Engineer: The target is a cupin from Bacteroidales: MKMIKFNEMATTNNPHGVDARKLHANNDVQVVHILLKPGESLKKHTTAVNVFFYVLEGEGIIEIGNEKQTATKDWLIDSPKEVPHCLYNESNADFRVLVVKTPSPTADQNRKAINTMLNK

The starting design is a 72-residue minibinder: GPPPPLSDDDEEDAALLQRLRRRLRRRRRNRAQGAAADYEDDYEDQIVEFYYRALLEALNSGENAAAVLLFV

Structure prediction before any mutation:
Amino acid sequence: MKMIKFNEMATTNNPHGVDARKLHANNDVQVVHILLKPGESLKKHTTAVNVFFYVLEGEGIIEIGNEKQTATKDWLIDSPKEVPHCLYNESNADFRVLVVKTPSPTADQNRKAINTMLNK
Amino acid sequence: GPPPPLSDDDEEDAALLQRLRRRLRRRRRNRAQGAAADYEDDYEDQIVEFYYRALLEALNSGENAAAVLLFV
Repeated sequence: MKMIKFNEMATTNNPHGVDARKLHANNDVQVVHILLKPGESLKKHTTAVNVFFYVLEGEGIIEIGNEKQTATKDWLIDSPKEVPHCLYNESNADFRVLVVKTPSPTADQNRKAINTMLNK
Repeated sequence: GPPPPLSDDDEEDAALLQRLRRRLRRRRRNRAQGAAADYEDDYEDQIVEFYYRALLEALNSGENAAAVLLFV
């Protein structure tokens, strides 16, 4: 039996500059634990695969396309591929979220995303 | 579909690494010349540096670059 505790996983540098930890990944699914301290955010971007967020702790604002809602513990938020999303913590407490991608993005999708960013 | 051939992946990853390196060098020159930095400039630097480090580490270790790139 493989058991993972999020705070025993190493943090990884990421494009948003926040505490991000990859808890689980295979071809079918990628699971990342995100901690947004007060004032931190996942900046607006799109993904090439479908995503959902699950709130573990705290209160944060989640924006999907033109829709914006406050989410708290135990909410699940669906974030369709190719629709812009961002998350931000305007509270004074930690906001913890799982980011789940299905399927895991491919190498080609990742290269394309980086190249698209660099073409700006 | 199936993964691309290994030689094609290596060429694409090397080209991407060079693009990232050129962007980082340009940003460093601009800062050294006293160009003003704002919030979006700092965010772009973080993104470019993140992808450069992740891709370089994958190439040096022989890992698939896709396995080391973080997405959210």

Where do they meet?

Analyst: The binder's first helix lies along a target helix bearing Arg111, Ile114 and Leu118. Its second helix covers the target's Pro15, Lys43 and Met117, and its tail reaches the strands carrying the target's Val32, Ile34 and Lys101. All structures here are computed, and each swap's effect is inferred from those predictions, not measured. Each variant is compared with the best design so far, the template.

Engineer: Take R19W, I47K and F71W. The binder's Arg19 hydrogen-bonds to the target's Asn115 and Asn119, Ile47 rests on target Pro15 and Met117, and Phe71 meets target Lys101 and Asn110. Is this a gain, a loss or neutral for binding?

Analyst: A large predicted loss, with no reliable pose. Losing hydrogen bonds and putting charge on a nonpolar patch could both hurt, but the swaps cannot be separated.

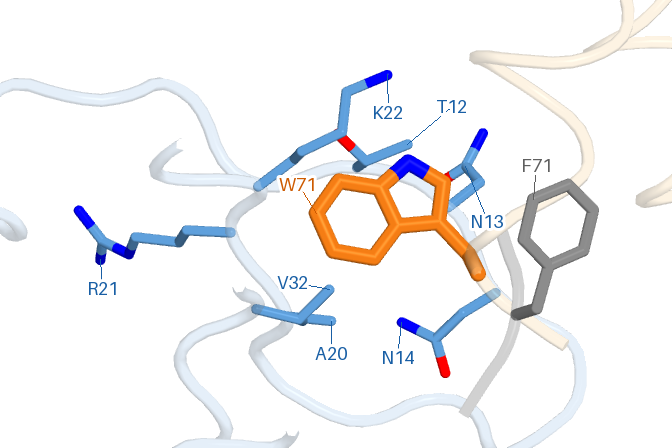
F71W near target Thr12, Asn14, Lys22 and Val32, with the old side chain gray, the new one orange and target residues blue. Throughout, dashed lines are the polar contacts of just the one model drawn; a bond that most other predictions lack is treated as absent in the text.

Engineer: Now F71Q alone. The binder's Phe71 packs against target Asn110, and its backbone bonds to target Lys101. Does this disrupt association?

Analyst: No, predicted association is about the same, so the template stays. Glutamine keeps both contacts and adds a hydrogen bond to the backbone of target Asn110. The aromatic ring appears dispensable.

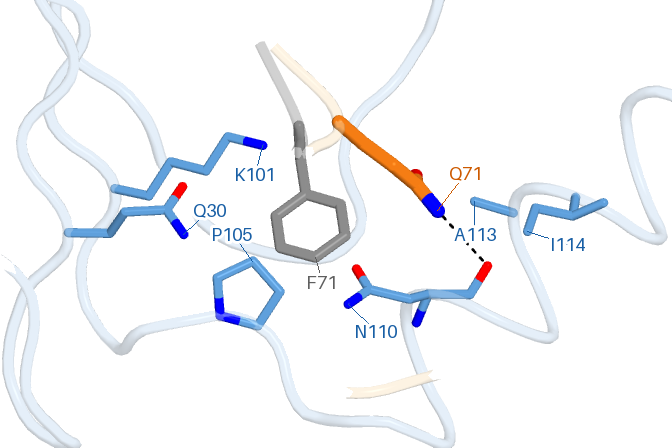
F71Q with target Lys101, Asn110, Ala113 and Ile114.

Engineer: Do E12R, L20K and L69K tend to improve or spoil binding? The binder's Glu12 forms a salt bridge with target Arg111, Leu20 lies on target Leu118, and Leu69 grazes target Asn110 and Ile114.

Analyst: They are predicted to spoil it badly, and no trustworthy placement emerges. Three new positive charges may suit neither the target's Arg111 nor its nonpolar neighbours.

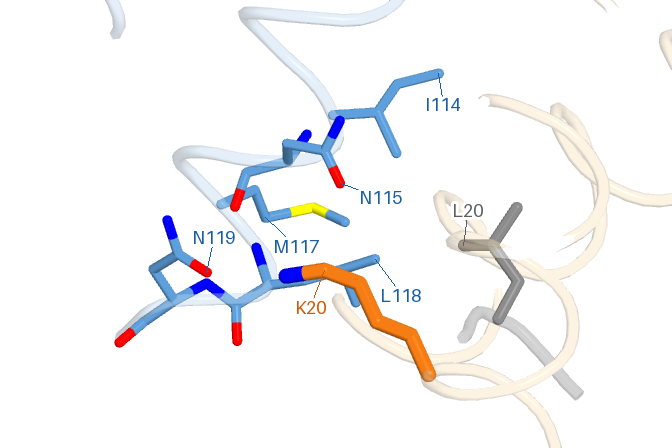
L20K, laid onto the earlier design's pose, near target Ile114, Met117 and Leu118.

Engineer: Consider D10R, Y39R and F71I. The binder's Asp10 has no lasting contact, Tyr39 packs and hydrogen-bonds with target Lys43, and Phe71 meets target Lys101 and Asn110. Do they raise, lower or preserve binding?

Analyst: They raise predicted binding, and this becomes the template. Neither new arginine steadily touches the target, while Ile71 keeps the old contacts. The binder's Arg23 gains a hydrogen bond to the backbone of target Lys120. These contacts do not reveal which swap helps.

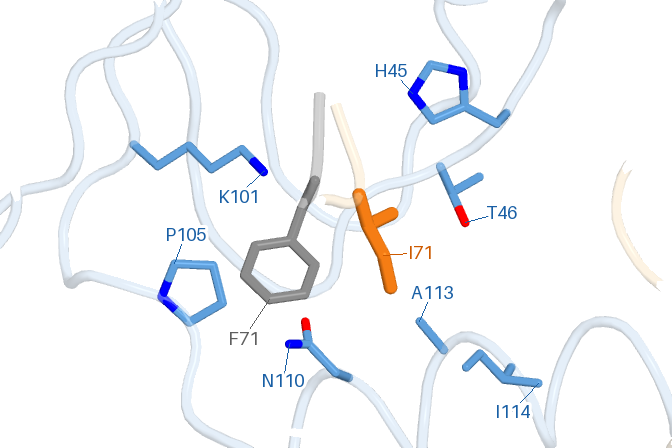
F71I with target Lys101, Pro105, Asn110 and Ile114.

Engineer: Would E44W and V48E tighten or loosen the grip? The binder's Glu44 has no regular partner, and Val48 only brushes target Met117 and Leu118.

Analyst: Loosen it, by prediction. Trp44 reaches target Met117 and Glu48 reaches target Leu118, but the binder's Arg23 loses its bond to target Lys120. A carboxylate against leucine may cost more than the added packing repays.

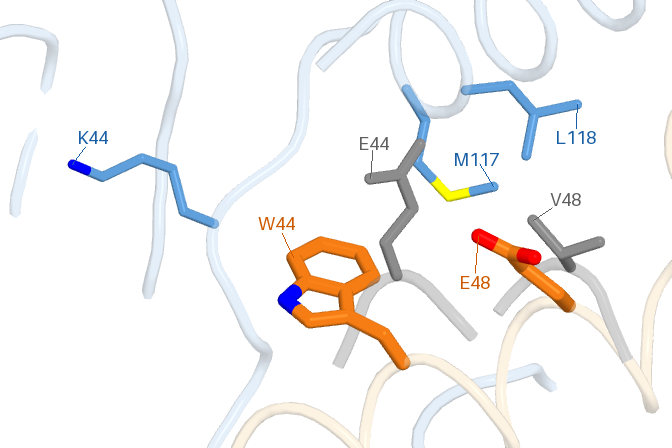
V48E and E44W with target Lys44, Met117 and Leu118.

Engineer: Next are L16P and V72S. The binder's Leu16 sits on target Arg111 and Ile114. Val72 nestles against target His16, Ile34 and Val99, with backbone bonds to target His45 and His85. Is binding unchanged?

Analyst: No, predicted binding falls steeply, leaving no dependable pose. Proline probably distorts the first helix, and serine offers little to a largely nonpolar pocket. Either could be responsible.

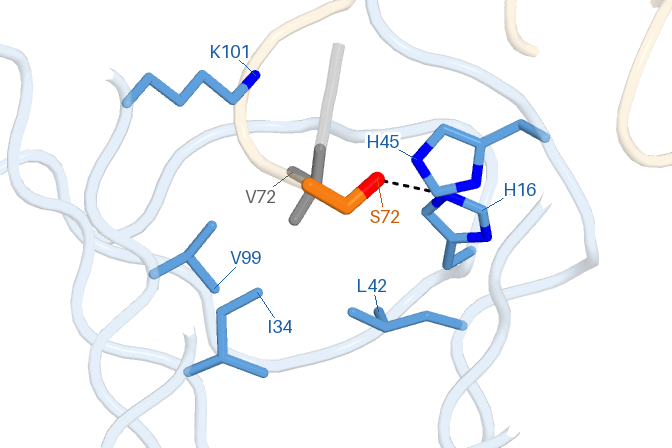
V72S with target His16, Ile34, His45 and Val99.

Engineer: How would you label L20F, F50V and A66F? The binder's Leu20 touches target Leu118, and Phe50 covers target Asn13, Asn14 and Pro15. Ala66 sits against target Ala107 and Arg111, with a backbone bond to target Asn110.

Analyst: A large predicted loss, without a credible pose. A ring may not fit where alanine lies so close to the target helix, and valine may cover too little of the target loop.

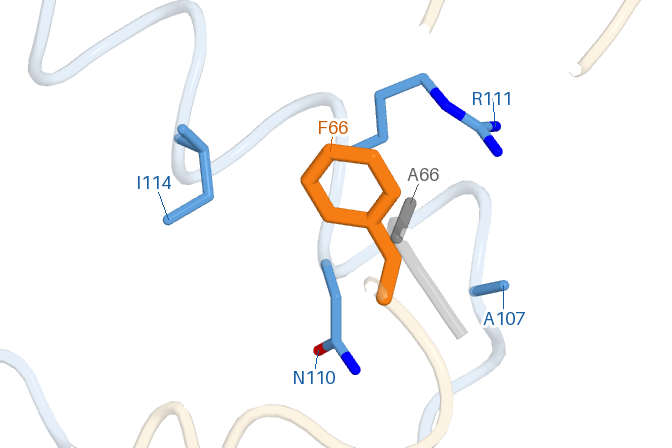
A66F with target Ala107, Asn110, Arg111 and Ile114.

Engineer: Do R19W, Y43L and V72W disrupt association? The binder's Arg19 bonds to target Asn115 and Asn119, Tyr43 leans on target Lys43, and Val72 occupies the pocket by target Ile34.

Analyst: Yes, severely in the prediction, and the pose is uncertain. Tryptophan cannot reproduce arginine's hydrogen bonding and may overfill the pocket, though neither effect is isolated.

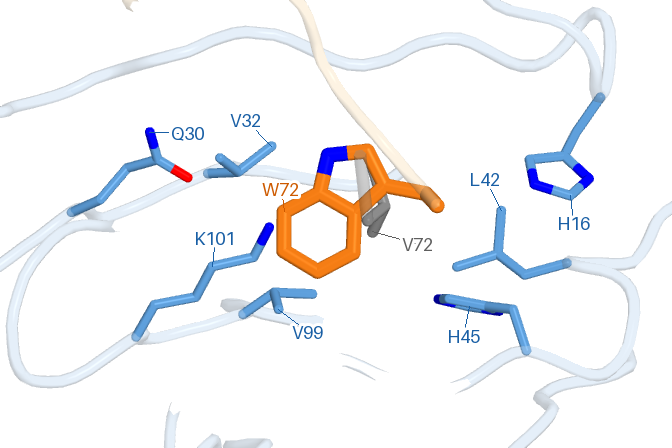
V72W with target His16, Val32, Leu42, His45 and Val99.

Engineer: Does Y43D by itself improve or spoil binding? The binder's Tyr43 packs against the target's Lys43.

Analyst: It improves predicted binding and is carried forward. Aspartate still packs against that lysine. No salt bridge appears, but a negative charge near the target's Lys43 and Lys44 is plausibly favorable.

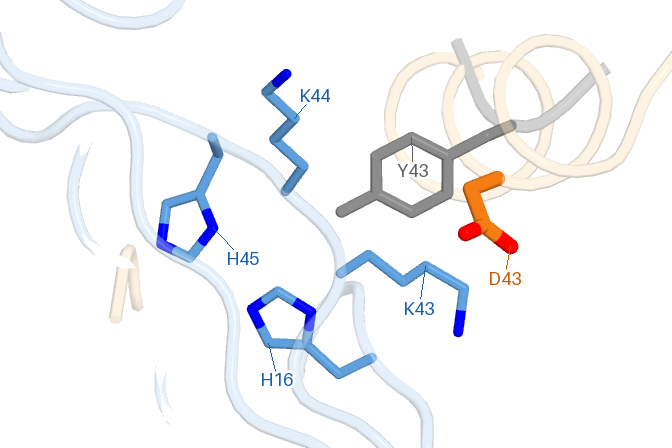
Y43D with target His16, Lys43, Lys44 and His45.

Engineer: Consider V72I. The binder's Val72 contacts target His16, Ile34 and Val99. Does it raise, lower or preserve binding?

Analyst: It preserves predicted binding, so valine stays. Isoleucine keeps those contacts and the backbone bonds, and also reaches target Asn14 and Leu42. The pocket seems to accept one more carbon without rewarding it.

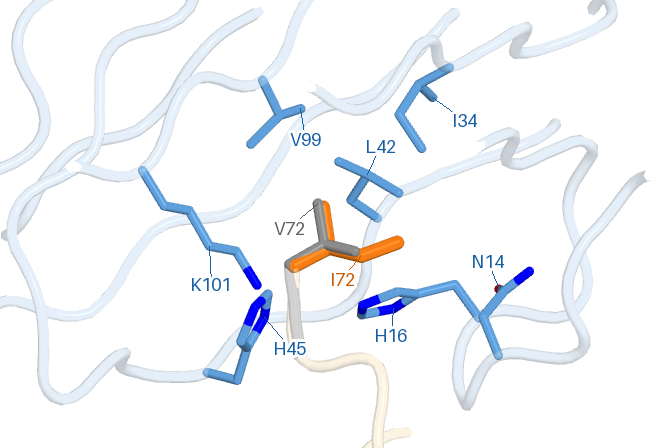
V72I with target Asn14, His16, Ile34, Leu42 and Val99.

Engineer: The binder's Asp13 forms a salt bridge with target Arg111. Would D13N tighten or loosen the grip?

Analyst: Loosen it, as modelled. The salt bridge becomes a hydrogen bond. The binder's Arg19 gains packing on target Asn115, but Arg23 loses its bond to target Leu118, and Val48 and Tyr51 leave target Met117. In this template, removing the charge seems to shift how both helices sit.

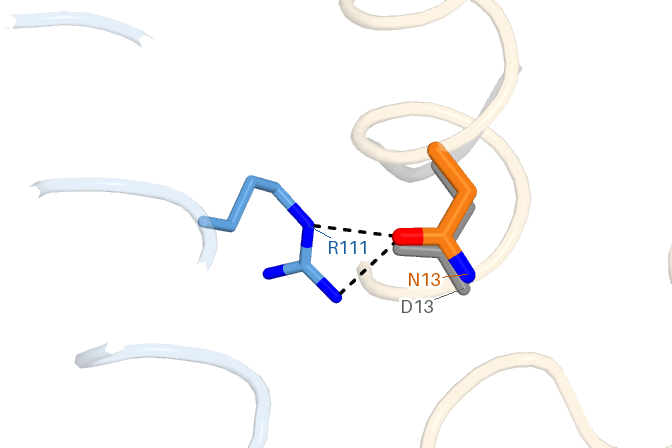
D13N with target Arg111.

Engineer: Do D43R, Q46N and I47V leave binding unchanged? All three binder residues touch target Lys43, with Gln46 hydrogen-bonding to it. Ile47 also covers target Pro15 and Met117.

Analyst: No, predicted binding goes down. Arg43 hardly reaches the lysine, and Asn46 and Val47 lose it. The binder's Glu44 also loses a salt bridge to target Lys120. Like charge and shorter side chains probably weaken the hold on this loop.

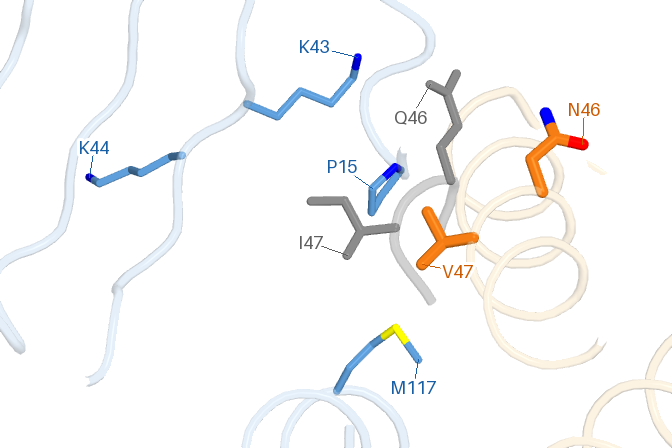
I47V and Q46N with target Pro15, Lys43, Lys44 and Met117.

Engineer: Label F50H, A66S and L69M as gain, loss or neutral. The binder's Phe50 spans target Asn13 to Pro15, Ala66 touches target Ala107, and Leu69's backbone bonds to target Asn110.

Analyst: A large predicted loss. His50 shifts to target Pro15 and Gly17, Ser66 stays on target Ala107, and Met69 loses the backbone bond. Despite new contacts elsewhere, the binder's Val48 and Tyr51 leave target Met117, suggesting a less well seated second helix.

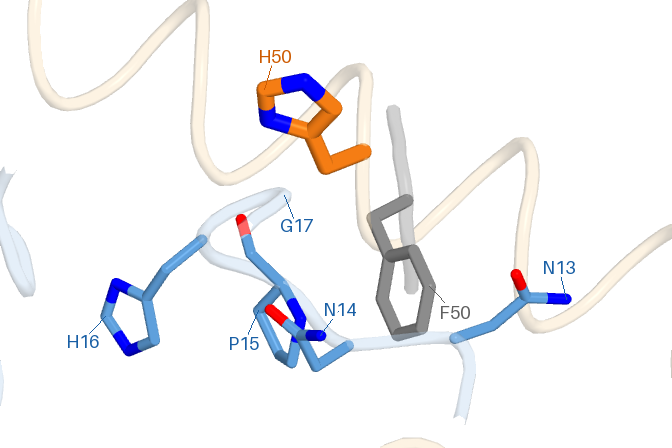
F50H with the target loop from Asn13 to Gly17.

Engineer: Do E40F, V48I and F50A disrupt association? The binder's Glu40 skims target Lys44, Val48 rests on target Met117, and Phe50 spans target Asn13 to Pro15.

Analyst: Yes, predicted association weakens. Phe40 finds no steady partner, Ile48 adds target Leu118, and Ala50 keeps only target Pro15. The binder's Glu44 loses its salt bridge too. Every variant replacing Phe50 fares worse, which suggests its broad ring matters, though other swaps always accompany the change.

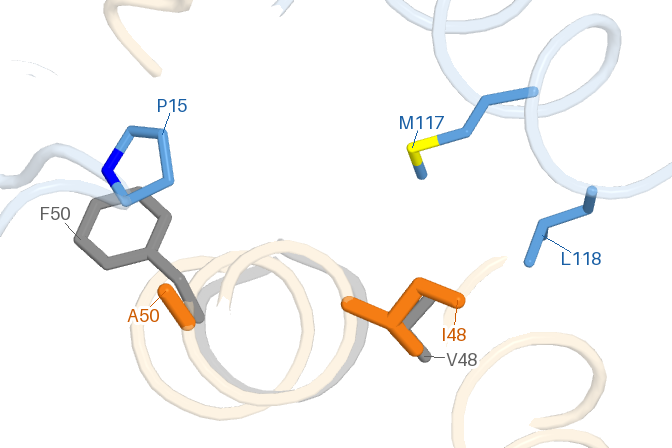
F50A and V48I, with the old binder laid onto the new pose, near target Pro15, Met117 and Leu118.

Engineer: Do I47M, L55F and L69V improve or spoil binding? The binder's Ile47 touches target Pro15, Lys43 and Met117, Leu55 has no stable contact, and Leu69's backbone bonds to target Asn110.

Analyst: They improve predicted binding, giving a new template. Met47 keeps all three partners, Phe55 reaches target Ile114, and Val69 packs on target Asn110 instead of bonding to it. The binder's Leu70 also gains target Lys22. Fuller nonpolar coverage is a likely reason, with the credit belonging to the set.

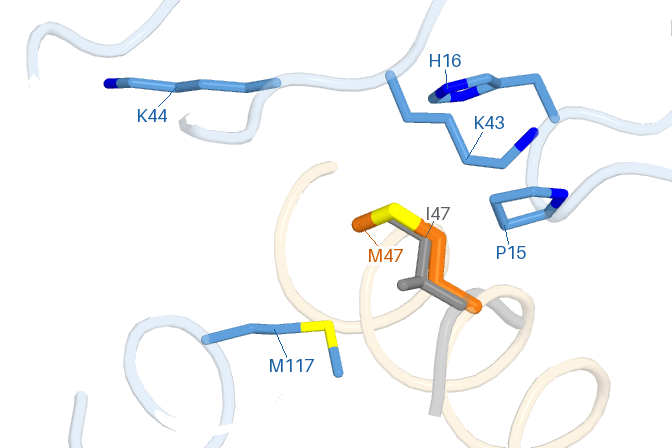
I47M with target Pro15, Lys43 and Met117.

Engineer: Consider L16H, R23M and E44D. The binder's Leu16 lies on target Arg111 and Ile114, Arg23 bonds to the backbone of target Leu118, and Glu44 touches target Met117. Is binding raised, lowered or preserved?

Analyst: Sharply lowered in the prediction. His16 keeps the same neighbours and Asp44 pairs with target Lys120, but Met23 cannot make the hydrogen bond, and the binder's Glu12 loses its salt bridge to target Arg111. A polar ring against isoleucine and the missing bonds may unsettle the first helix.

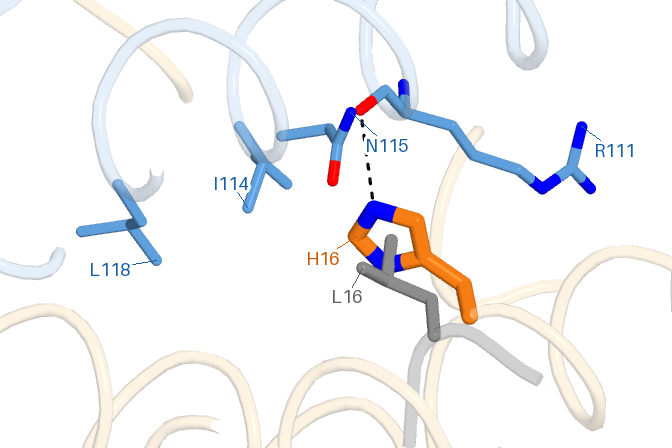
L16H with target Arg111, Ile114, Asn115 and Leu118.

Engineer: Would E12L with D13N tighten or loosen the grip? The binder's Glu12 and Asp13 both form salt bridges with target Arg111, and Glu12 lies near target Asp108.

Analyst: Tighten it, by prediction, and both swaps are kept. Leu12 packs on the arginine, Asn13 hydrogen-bonds to it, and the binder's Ile71 gains target Ala113. Since D13N alone hurts an earlier template, the benefit may come from leucine removing repulsion with target Asp108 while keeping the packing. E12L is not tried alone, however.

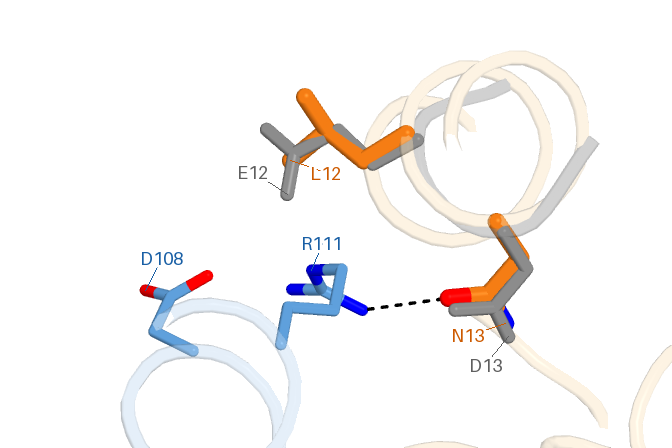
E12L and D13N with target Asp108 and Arg111.

Engineer: Do D9S, I71N and V72W leave binding unchanged? The binder's Asp9 pairs with target Arg111. Ile71 bonds through its backbone to target Lys101 and packs on target Asn110, Ala113 and Ile114. Val72 touches target His16 and Leu42, with backbone bonds to target His45 and His85.

Analyst: No, predicted binding drops heavily. Ser9 and Asn71 make only glancing contact, and Trp72 lies against target Asn14, Pro15 and His16. Those tail backbone bonds all vanish. Tryptophan may be too big for the pocket, though the lost salt bridge could also matter.

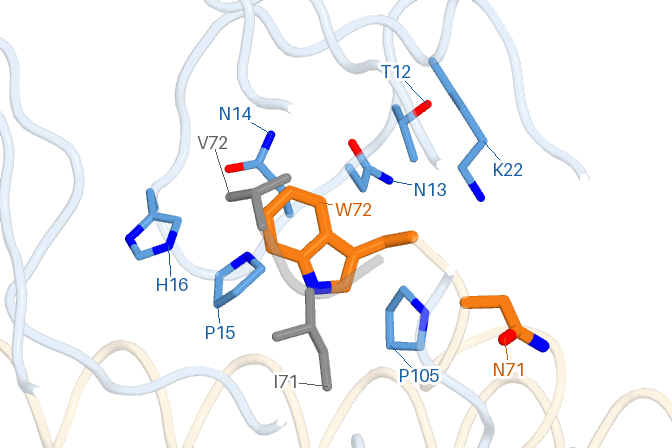
V72W and I71N, with the old binder laid onto the new pose, near target Asn14, Pro15, His16 and Lys22.

Engineer: Are A36E, Q46E and A54E a gain, a loss or neutral? The binder's Ala36 and Ala54 make no consistent contact, and Gln46 hydrogen-bonds to target Lys43.

Analyst: Neutral in the prediction, so the template stands. Glu46 forms a salt bridge with that lysine, while the other two stay clear of the target. Trading one exposed polar interaction for another may change little.

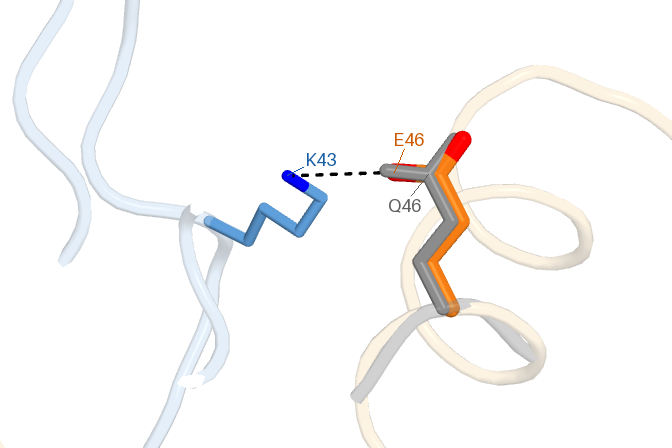
Q46E with target Lys43.

Engineer: Which design is best overall?

Analyst: The one carrying D10R, Y39R, F71I, Y43D, I47M, L55F, L69V, E12L and D13N. Its predicted binding is far better than the start's, and its interface is modelled with confidence. Its sequence is: GPPPPLSDDRELNAALLQRLRRRLRRRRRNRAQGAAADREDDDEDQMVEFYYRAFLEALNSGENAAAVVLIV

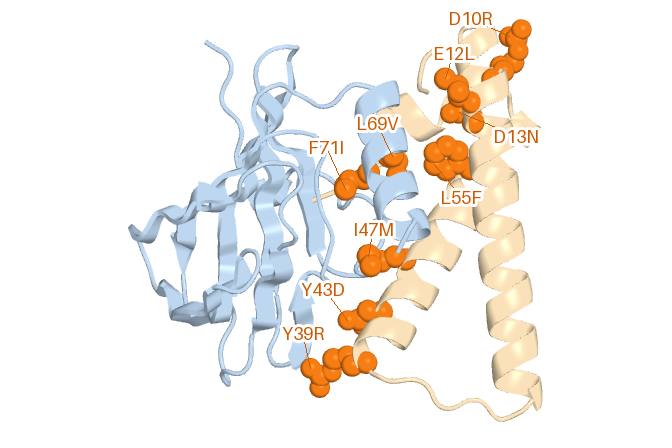
The whole final complex, with the target pale blue, the binder pale orange and side chains that differ from the start as orange spheres.

Engineer: What does this target want from a binder?

Analyst: The predictions favor nonpolar packing edged by polar contacts, although many positions change only in combination. On the binder's first helix, Asp9, Leu12 and Asn13 surround target Arg111. Leu16 and Leu20 cover target Ile114 and Leu118, while Arg19 and Arg23 supply hydrogen bonds.

On the second helix, they favor Met47, Val48, Phe50, Tyr51 and Phe55 over the target's Pro15, Ile114 and Met117. Beside target Lys43, the binder does well with aspartate at 43 and glutamine or glutamate at 46. The tail suits a small Ala66, isoleucine at 71 and valine or isoleucine at 72, with backbone bonds to target Lys101, His45 and His85.

They disfavor variants that put charge on the nonpolar patches, introduce proline into the first helix, replace Phe50, Arg19 or Arg23, or add bulky rings at binder positions 66 and 72.